The target was a UspA domain-containing protein from Aquificota.

Target sequence: MVKIQKILVNIDLTTSAVKAVEWGKTLASLSNAELILFYDMEEVKSVGDYANLFAFPVEVDLEEKTKEKVKKALERYLKDFEGKFKYEFFCCGKDNLSKYIQENNVDLAILSEKYMSAVSKISCPVLITK

Starting nanobody, numbered sequentially along the chain: QVQLQESGGGLVMTGGSLRLSCAVSGRVSSLKAVAWFRQAPGKEREFVSGMMLSDGRTYSADSVKDRFTISRDKTKNTVYLQMNSLKPEDTAVYYCAAEPDLDDYFPPYPLLWQYWGQGTQVTVSS

Modelled complex:
């Protein structure tokens, strides 16, 4: 019988991330596993684009501000989760997802459909959400 | 709790104009920002235009800058998107979004917006 102790959800910044988180919560609850909310901040490398959205020069650490906002957004969906979870935010290297999964002995990874091409690099079973 | 309802979508010829409306109800005073997003078939939902409710500052995506204008009628709790010089690539479902916790930057990412309407279809024919 497979023991599942760590379940990772790969977070993108789209509405599809919500479904992936809900599946992660359900499976982590059923297996009494730790839920890992993984986000590679490569999508935030356009930090200048963020500053332009405020229509003024903003001297803030947009990386830290983005981490804060992503955590707040995800908290809305984690309020009812009673298990152990943590956030793992990375910037801006290659293959952070697959490296993290291998180095941290992740037992199950949950990805949205757009990450199908990454599956070949992942060393654990993968659940793809649509 | 906040509810959003879009209207004003439809079919329009290239070069034409439409005005979309988003009726905002519920705990409207809790909101810090509103925005329009759109989603074309087979594509991800993308930011179109947004407004900070505290001071009325706006920002629009480069692809629609100078053609689309976001505005608000405070007395009716309604947000508008005026779309001019429409192109076939503007064809999409347009969504209104609102966020109560957005204070010093304005992210264009759908995950970071709490409230959404159900969308209104805009079709631009050649």
């Amino acid at each position: 019988m497979v023991k599942i102790q760590k379940i990772l959800v790969n977070i993108d910044l789209t509405t599809s991330a919500v479904k992936a988180v809900e599946w992660g919560k359900t499976l982590a609850s059923l297996s009494n596993a730790e839920l890992i909310l993984f986000y590679d901040m490569e999508e935030v490398k356009s930090v200048g684009d963020y500053a332009n959205l405020f229509a003024f020069p903003v001297e803030v650490d947009l990386e830290e501000k983005t981490k804060e906002k992503v955590k707040k957004a995800l908290e809305r969906y984690l309020k009812d989760f009673e298990g152990k979870f943590k956030y793992e935010f990375f910037c801006c290297g290659k293959d952070n997802l697959s490296k993290y999964i291998q180095e941290n002995n992740v037992d199950l990874a949950i990805l949205s459909e757009k990450y199908m091409s990454a599956v070949s690099k992942i060393s654990c079973p993968v659940l793809i959400t649509k | 709790q906040v509810q959003l309802q879009e209207s004003g979508g439809g079919l329009v010829m290239t070069g034409g104009s439409l005005r979309l409306s988003c009726a905002v109800s519920g705990r409207v005073s809790s909101l810090k920002a509103v925005a329009w997003f759109r989603q074309a078939p087979g594509k991800e939902r993308e930011f179109v235009s947004g407004m900070m409710l505290s001071d009325g500052r706006t920002y629009s995506a480069d692809s629609v800058k100078d053609r689309f204008t976001i505005s608000r009628d405070k007395t009716k709790n309604t947000v508008y998107l005026q779309m001019n010089s429409l192109k076939p690539e503007d064809t999409a479902v347009y969504y209104c979004a609102a966020e109560p916790d957005l204070d010093d930057y304005f992210p264009p990412y759908p995950l970071l917006w709490q409230y959404w309407g159900q969308g209104t279809q805009v079709t631009v024919s050649s």

All structures here were modeled, and the effects on binding are predictions that no experiment has tested.

## Mutant 1: E99→L + Y109→R

The calculation strongly disfavored E99→L + Y109→R relative to the starting nanobody, the first baseline. Both positions lie in the binder's CDR3 loop. E99 had formed a salt bridge with target R76, while Y109 had rested against target L13 and hydrogen-bonded to the backbone of target E43. The replacements removed a charge and an aromatic ring at once, and with no reliable pose for the mutant, neither could be singled out.

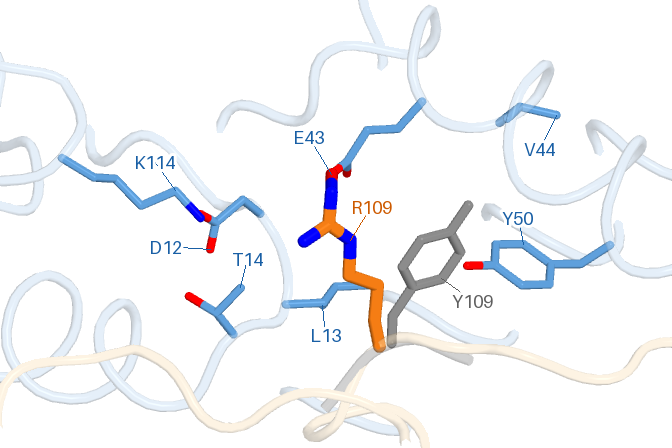
Y109→R near target L13, E43 and V44, with the old side chain in gray, the new one in orange and target residues in blue. Each close-up shows one of several predicted models, with close polar atoms joined by dashes; the text goes by what most predictions agree on, which may be fewer bonds.

## Mutant 2: Y105→S + L112→G

Y105→S + L112→G, also in CDR3, was heavily disfavored. Y105 had touched target F54, L62, K65 and K69 and hydrogen-bonded to the K65 backbone, while L112 had covered target K69 and V70. Serine and glycine offer very little nonpolar surface, which may be why this mutant could not be placed with confidence.

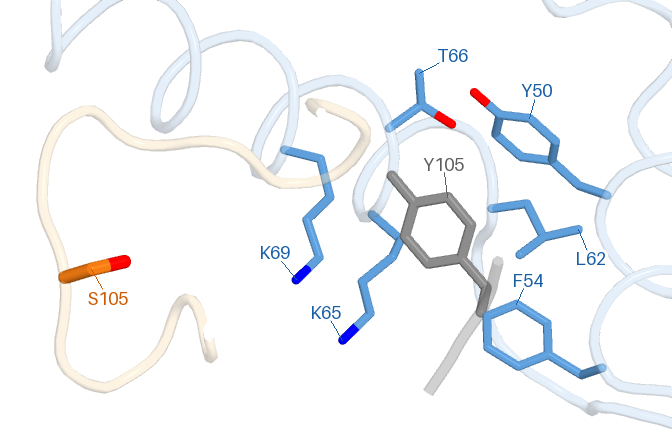
Y105→S, overlaid on the baseline pose among target F54, L62, K65 and K69.

## Mutant 3: L111→F + Q114→E

The CDR3 pair L111→F + Q114→E was favored by the calculation and became the baseline. L111 had contacted target L13 and A17. Phenylalanine kept both, along with a backbone hydrogen bond to L13, and extended to target I11, V18, V21, A73, L74 and Y77, a largely hydrophobic pocket.

At binder position 114, a hydrogen bond to target R76 became a salt bridge. Fuller packing and complementary charge were both plausible contributors, but the pair did not separate them.

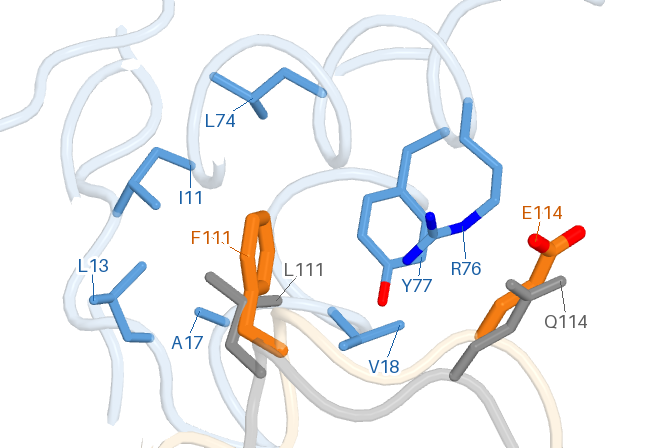
L111→F + Q114→E with target I11, L13, V18, L74, R76 and Y77.

## Mutant 4: S29→Y + P107→L

The calculation favored S29→Y + P107→L, and both replacements were carried forward. Position 29, in CDR1, had no lasting target contact before or after. In CDR3, leucine reached target T66 and K69, where proline had held no steady contact. Binder framework residue E44 also gained a hydrogen bond to target S16, although a few contacts elsewhere disappeared. Added packing or a less constrained loop may have helped, but neither replacement was tried alone.

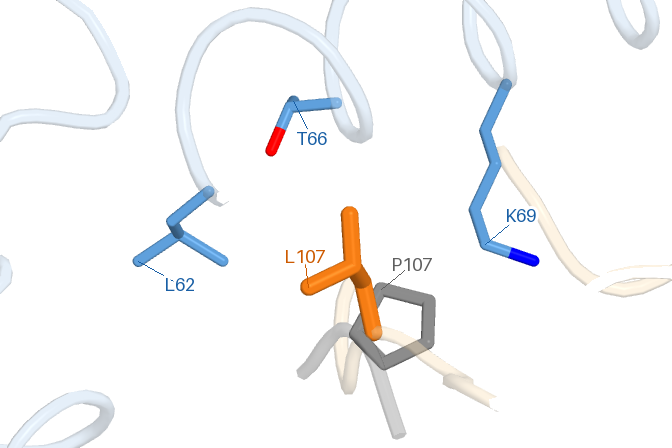
P107→L beside target L62, T66 and K69.

## Mutant 5: D101→L + F106→I

D101→L + F106→I was disfavored by a wide margin. Leucine traded the binder's salt bridge with target K72 for packing against target K69, and isoleucine only grazed target F54, on which F106 had rested. Neighboring binder residues Y105 and L107 lost contacts too, suggesting that the disturbance spread along CDR3.

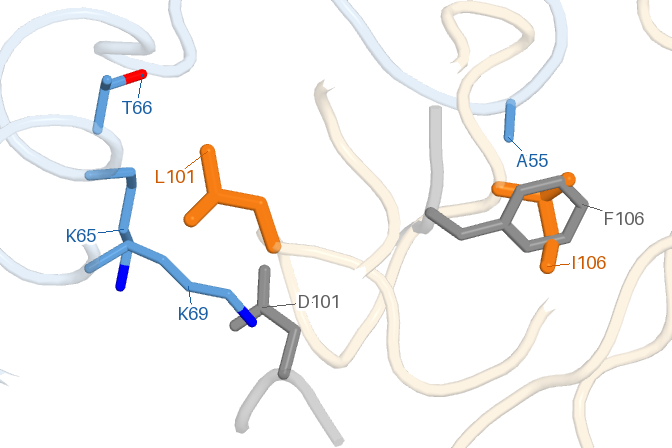
D101→L + F106→I near target K65, T66 and K69, with the old binder overlaid on the new pose.

## Mutant 6: P110→E + L112→W

The calculation sharply disfavored P110→E + L112→W. P110 had only brushed target L13 and T15, while L112 had sat against target K69 and V70. No dependable pose emerged. Tryptophan may have been too bulky against that helix, or exchanging a rigid proline for a charged residue may have unsettled the loop.

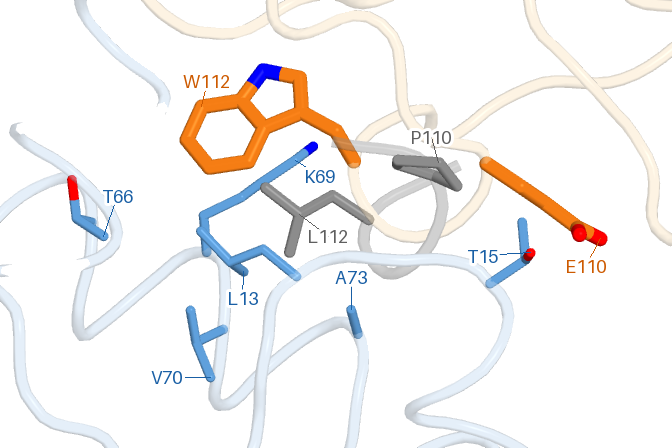
P110→E + L112→W with target L13, T15, K69 and V70.

## Mutant 7: F111→M

F111→M was neither favored nor disfavored, so phenylalanine stayed. Methionine preserved the backbone hydrogen bonds and the packing against target I11, L13, A17, V18 and Y77, but missed V21, A73 and L74. A flexible hydrophobic chain apparently served this pocket about as well as a ring.

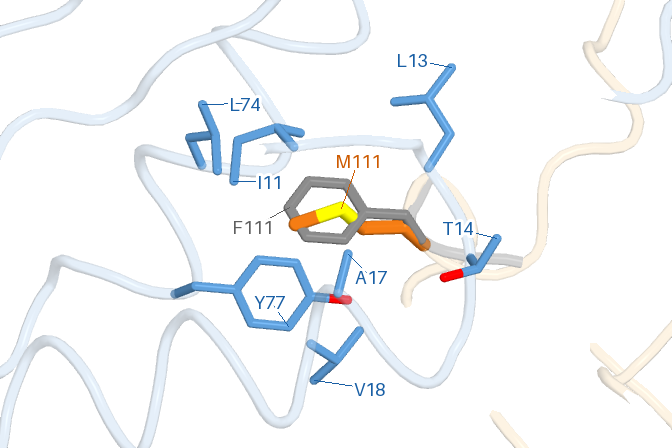
F111→M among target I11, L13, A17, V18, L74 and Y77.

## Mutant 8: F111→E + W113→Y

F111→E + W113→Y was strongly disfavored by the calculation and yielded no trustworthy pose. F111 had filled the hydrophobic pocket, whereas W113 had only skimmed target R76 and Y77. Burying a carboxylate among nonpolar side chains is costly, making glutamate the likelier cause, though the tyrosine could have contributed.

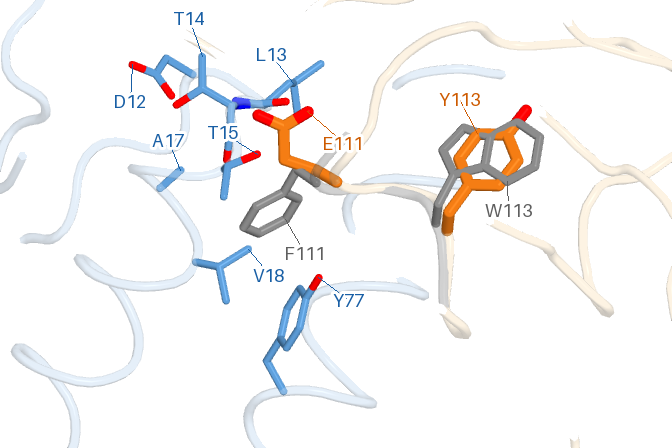
F111→E + W113→Y, overlaid on the baseline pose near target L13, A17, V18 and Y77.

## Mutant 9: Y109→R

On its own, Y109→R was heavily disfavored. In this baseline the tyrosine lay against target L13 and Y50, and with arginine the complex could not be modeled confidently. A charged, flexible chain seemed a poor substitute for a ring on that surface. This replacement might also have been enough to account for mutant 1, although the baseline had since changed.

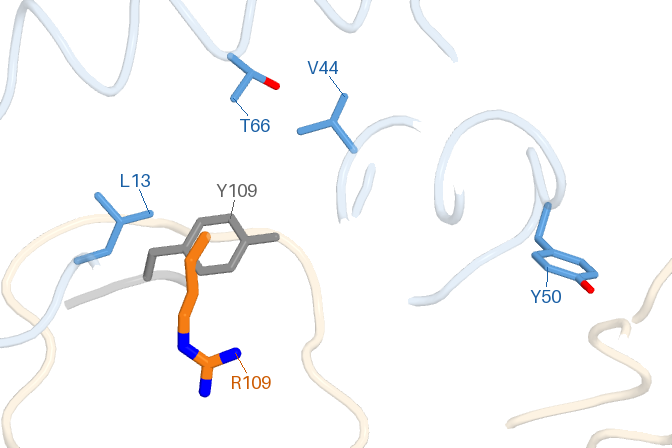
Y109→R beside target L13, V44, Y50 and T66.

## Mutant 10: F111→W

The calculation disfavored F111→W by a large margin. The nanobody adopted a different pose, with tryptophan outside the pocket, touching target E43, V44, L62 and T66 and hydrogen-bonding to T66. Since the pocket had accepted leucine, methionine and phenylalanine, the double ring probably exceeded the available space.

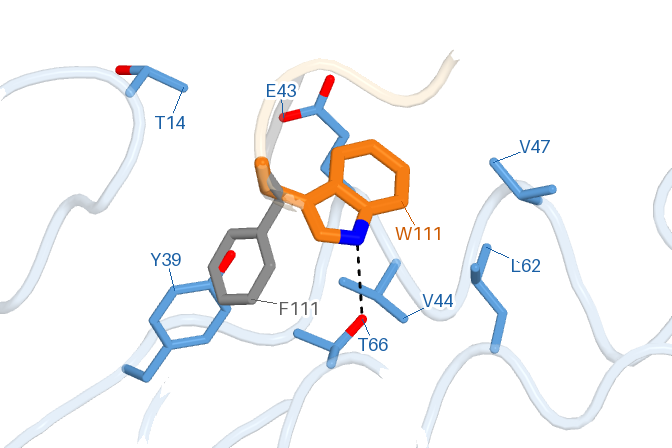
F111→W near target E43, V44, L62 and T66, with the old binder overlaid on the new pose.

## Mutant 11: D103→S + P110→Y

D103→S + P110→Y was sharply disfavored, and its position on the target remained uncertain. Serine removed a negative charge close to target E68, which might have been expected to help. Tyrosine replaced a proline in only light contact with target L13 and T15. Both mutants lacking P110 fared poorly, hinting at a role in loop shape, but each carried a second replacement.

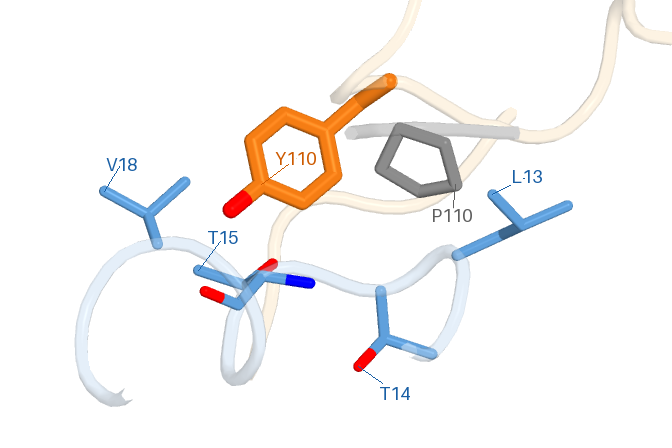
P110→Y next to target L13, T14, T15 and V18.

## Mutant 12: F106→R + Y109→W

The calculation strongly disfavored F106→R + Y109→W. F106 had leaned on target F54, and Y109 on target L13 and Y50. Adding charge at one largely nonpolar contact or bulk at the other could have spoiled the fit, but there was no convincing pose to show which.

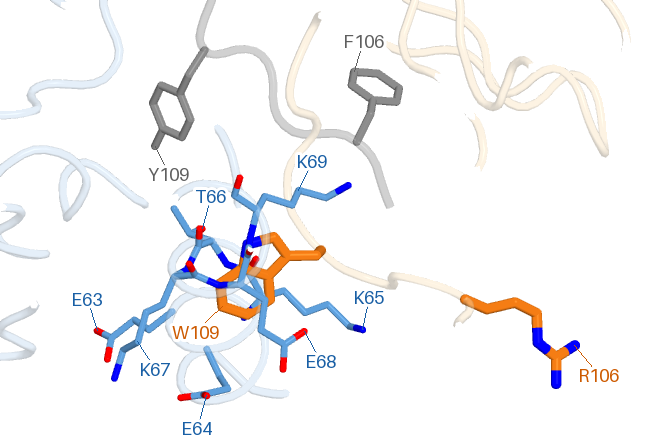
F106→R + Y109→W, overlaid on the baseline pose alongside target E63 through K69.

## Mutant 13: E114→D

E114→D, near the end of CDR3, was heavily disfavored by the calculation. Aspartate is one methylene shorter than glutamate, yet it retained both the packing and the salt bridge with target R76. Other contacts shifted, with binder L107 moving from target T66 to V47. These changes did not explain so large a penalty.

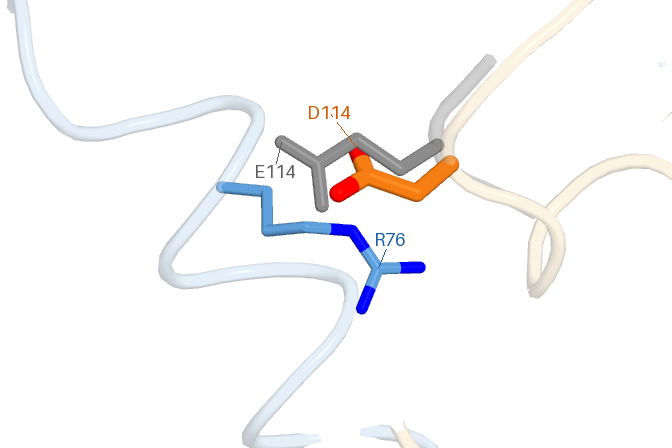
E114→D beside target R76.

## Mutant 14: Y109→F

Y109→F was favored and joined the baseline. Without its hydroxyl, the ring still met target L13 and Y50 and also contacted target V44. This patch seemed to prefer a nonpolar ring of moderate size, consistent with the results for arginine and, less directly, the pair containing tryptophan.

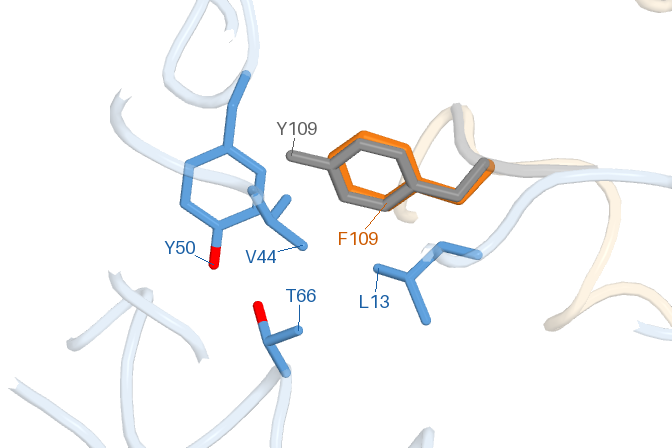
Y109→F among target L13, V44, Y50 and T66.

## Mutant 15: Y59→W + F106→Y

The calculation disfavored Y59→W + F106→Y by a wide margin. Y59, in CDR2, had rested on target F54, while F106 by now only brushed target F56. Both replacements kept an aromatic ring, yet no credible pose resulted. Either the larger ring or the added hydroxyl may have been hard to accommodate.

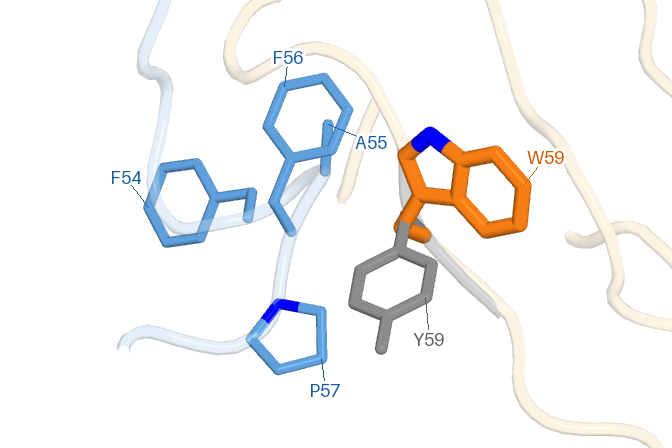
Y59→W, overlaid on the baseline pose near target F54, A55, F56 and P57.

## Mutant 16: F106→R

Tried alone, F106→R was strongly disfavored and left the pose unresolved. The phenylalanine's faint contact with target F56 did not account for that. Pairs containing isoleucine or tyrosine here had also fared poorly, so F106 may have supported the loop in a way its target contacts did not reveal.

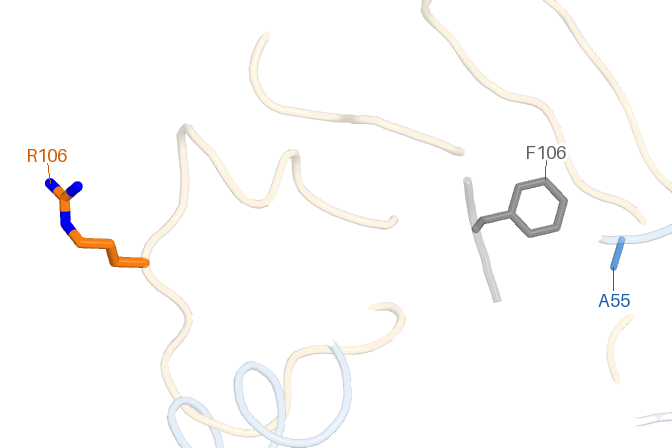
F106→R, overlaid on the baseline pose near target A55.

## Mutant 17: E99→D

The calculation favored E99→D, and the replacement was kept. E99 no longer had its original salt bridge, and neither it nor aspartate touched the target consistently. Farther along CDR3, binder D104 gained contact with target F56 and binder F106 with target K65 and T66, while binder L107 lost its packing. The benefit was probably indirect, with the shorter side chain letting the loop settle differently.

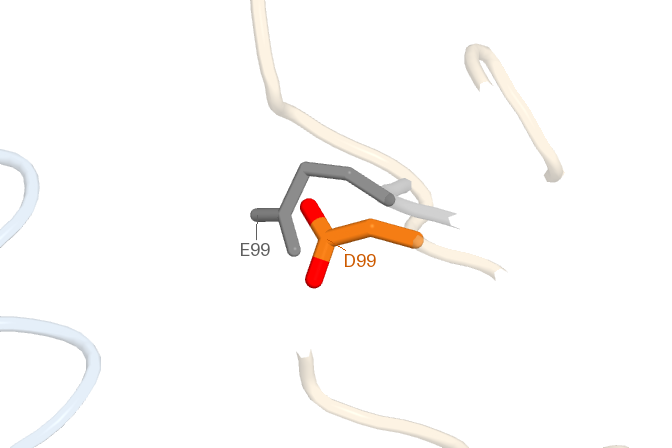
E99→D, with no target residue close enough to be drawn.

## The resulting nanobody

The best design carried S29→Y + E99→D + P107→L + Y109→F + L111→F + Q114→E. The calculation strongly favored it over the starting nanobody, and its interface was predicted with confidence.

Final sequence: QVQLQESGGGLVMTGGSLRLSCAVSGRVYSLKAVAWFRQAPGKEREFVSGMMLSDGRTYSADSVKDRFTISRDKTKNTVYLQMNSLKPEDTAVYYCAADPDLDDYFLPFPFLWEYWGQGTQVTVSS

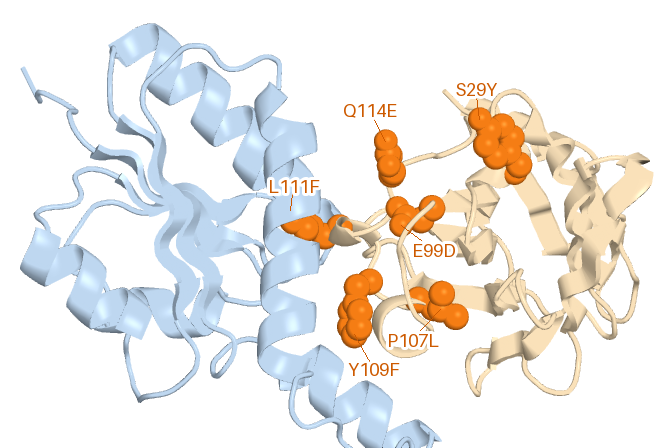
The final complex, with the target in pale blue, the binder in pale orange and side chains that differ from the start as orange spheres.

## What this target wants from a binder

The predictions favored a hydrophobic CDR3 core flanked by acidic residues. Binder position 111 needed a medium-to-large nonpolar side chain in the pocket around target I11, L13, V18 and Y77, with phenylalanine and methionine about equal. Phenylalanine did best at 109, against target L13, while binder L112 covered target K69 and V70.

Other aromatics broadened the final interface. Binder Y59 and Y105 met target F56, and binder F106 lay against target V47, K65, T66 and K69. Among the acidic residues, binder D101 paired with target K69 and K72, binder E44 hydrogen-bonded to target T15 and S16, and binder E114 rested against target R76. Chain length mattered, with glutamate preferred at 114 and aspartate at 99.

The predictions argued most directly against arginine at 106 or 109, tryptophan at 111 and aspartate at 114. Paired replacements gave less certain grounds for keeping charge out of position 111 and leaving the binder's Y59, D101, Y105, P110 and L112 in place.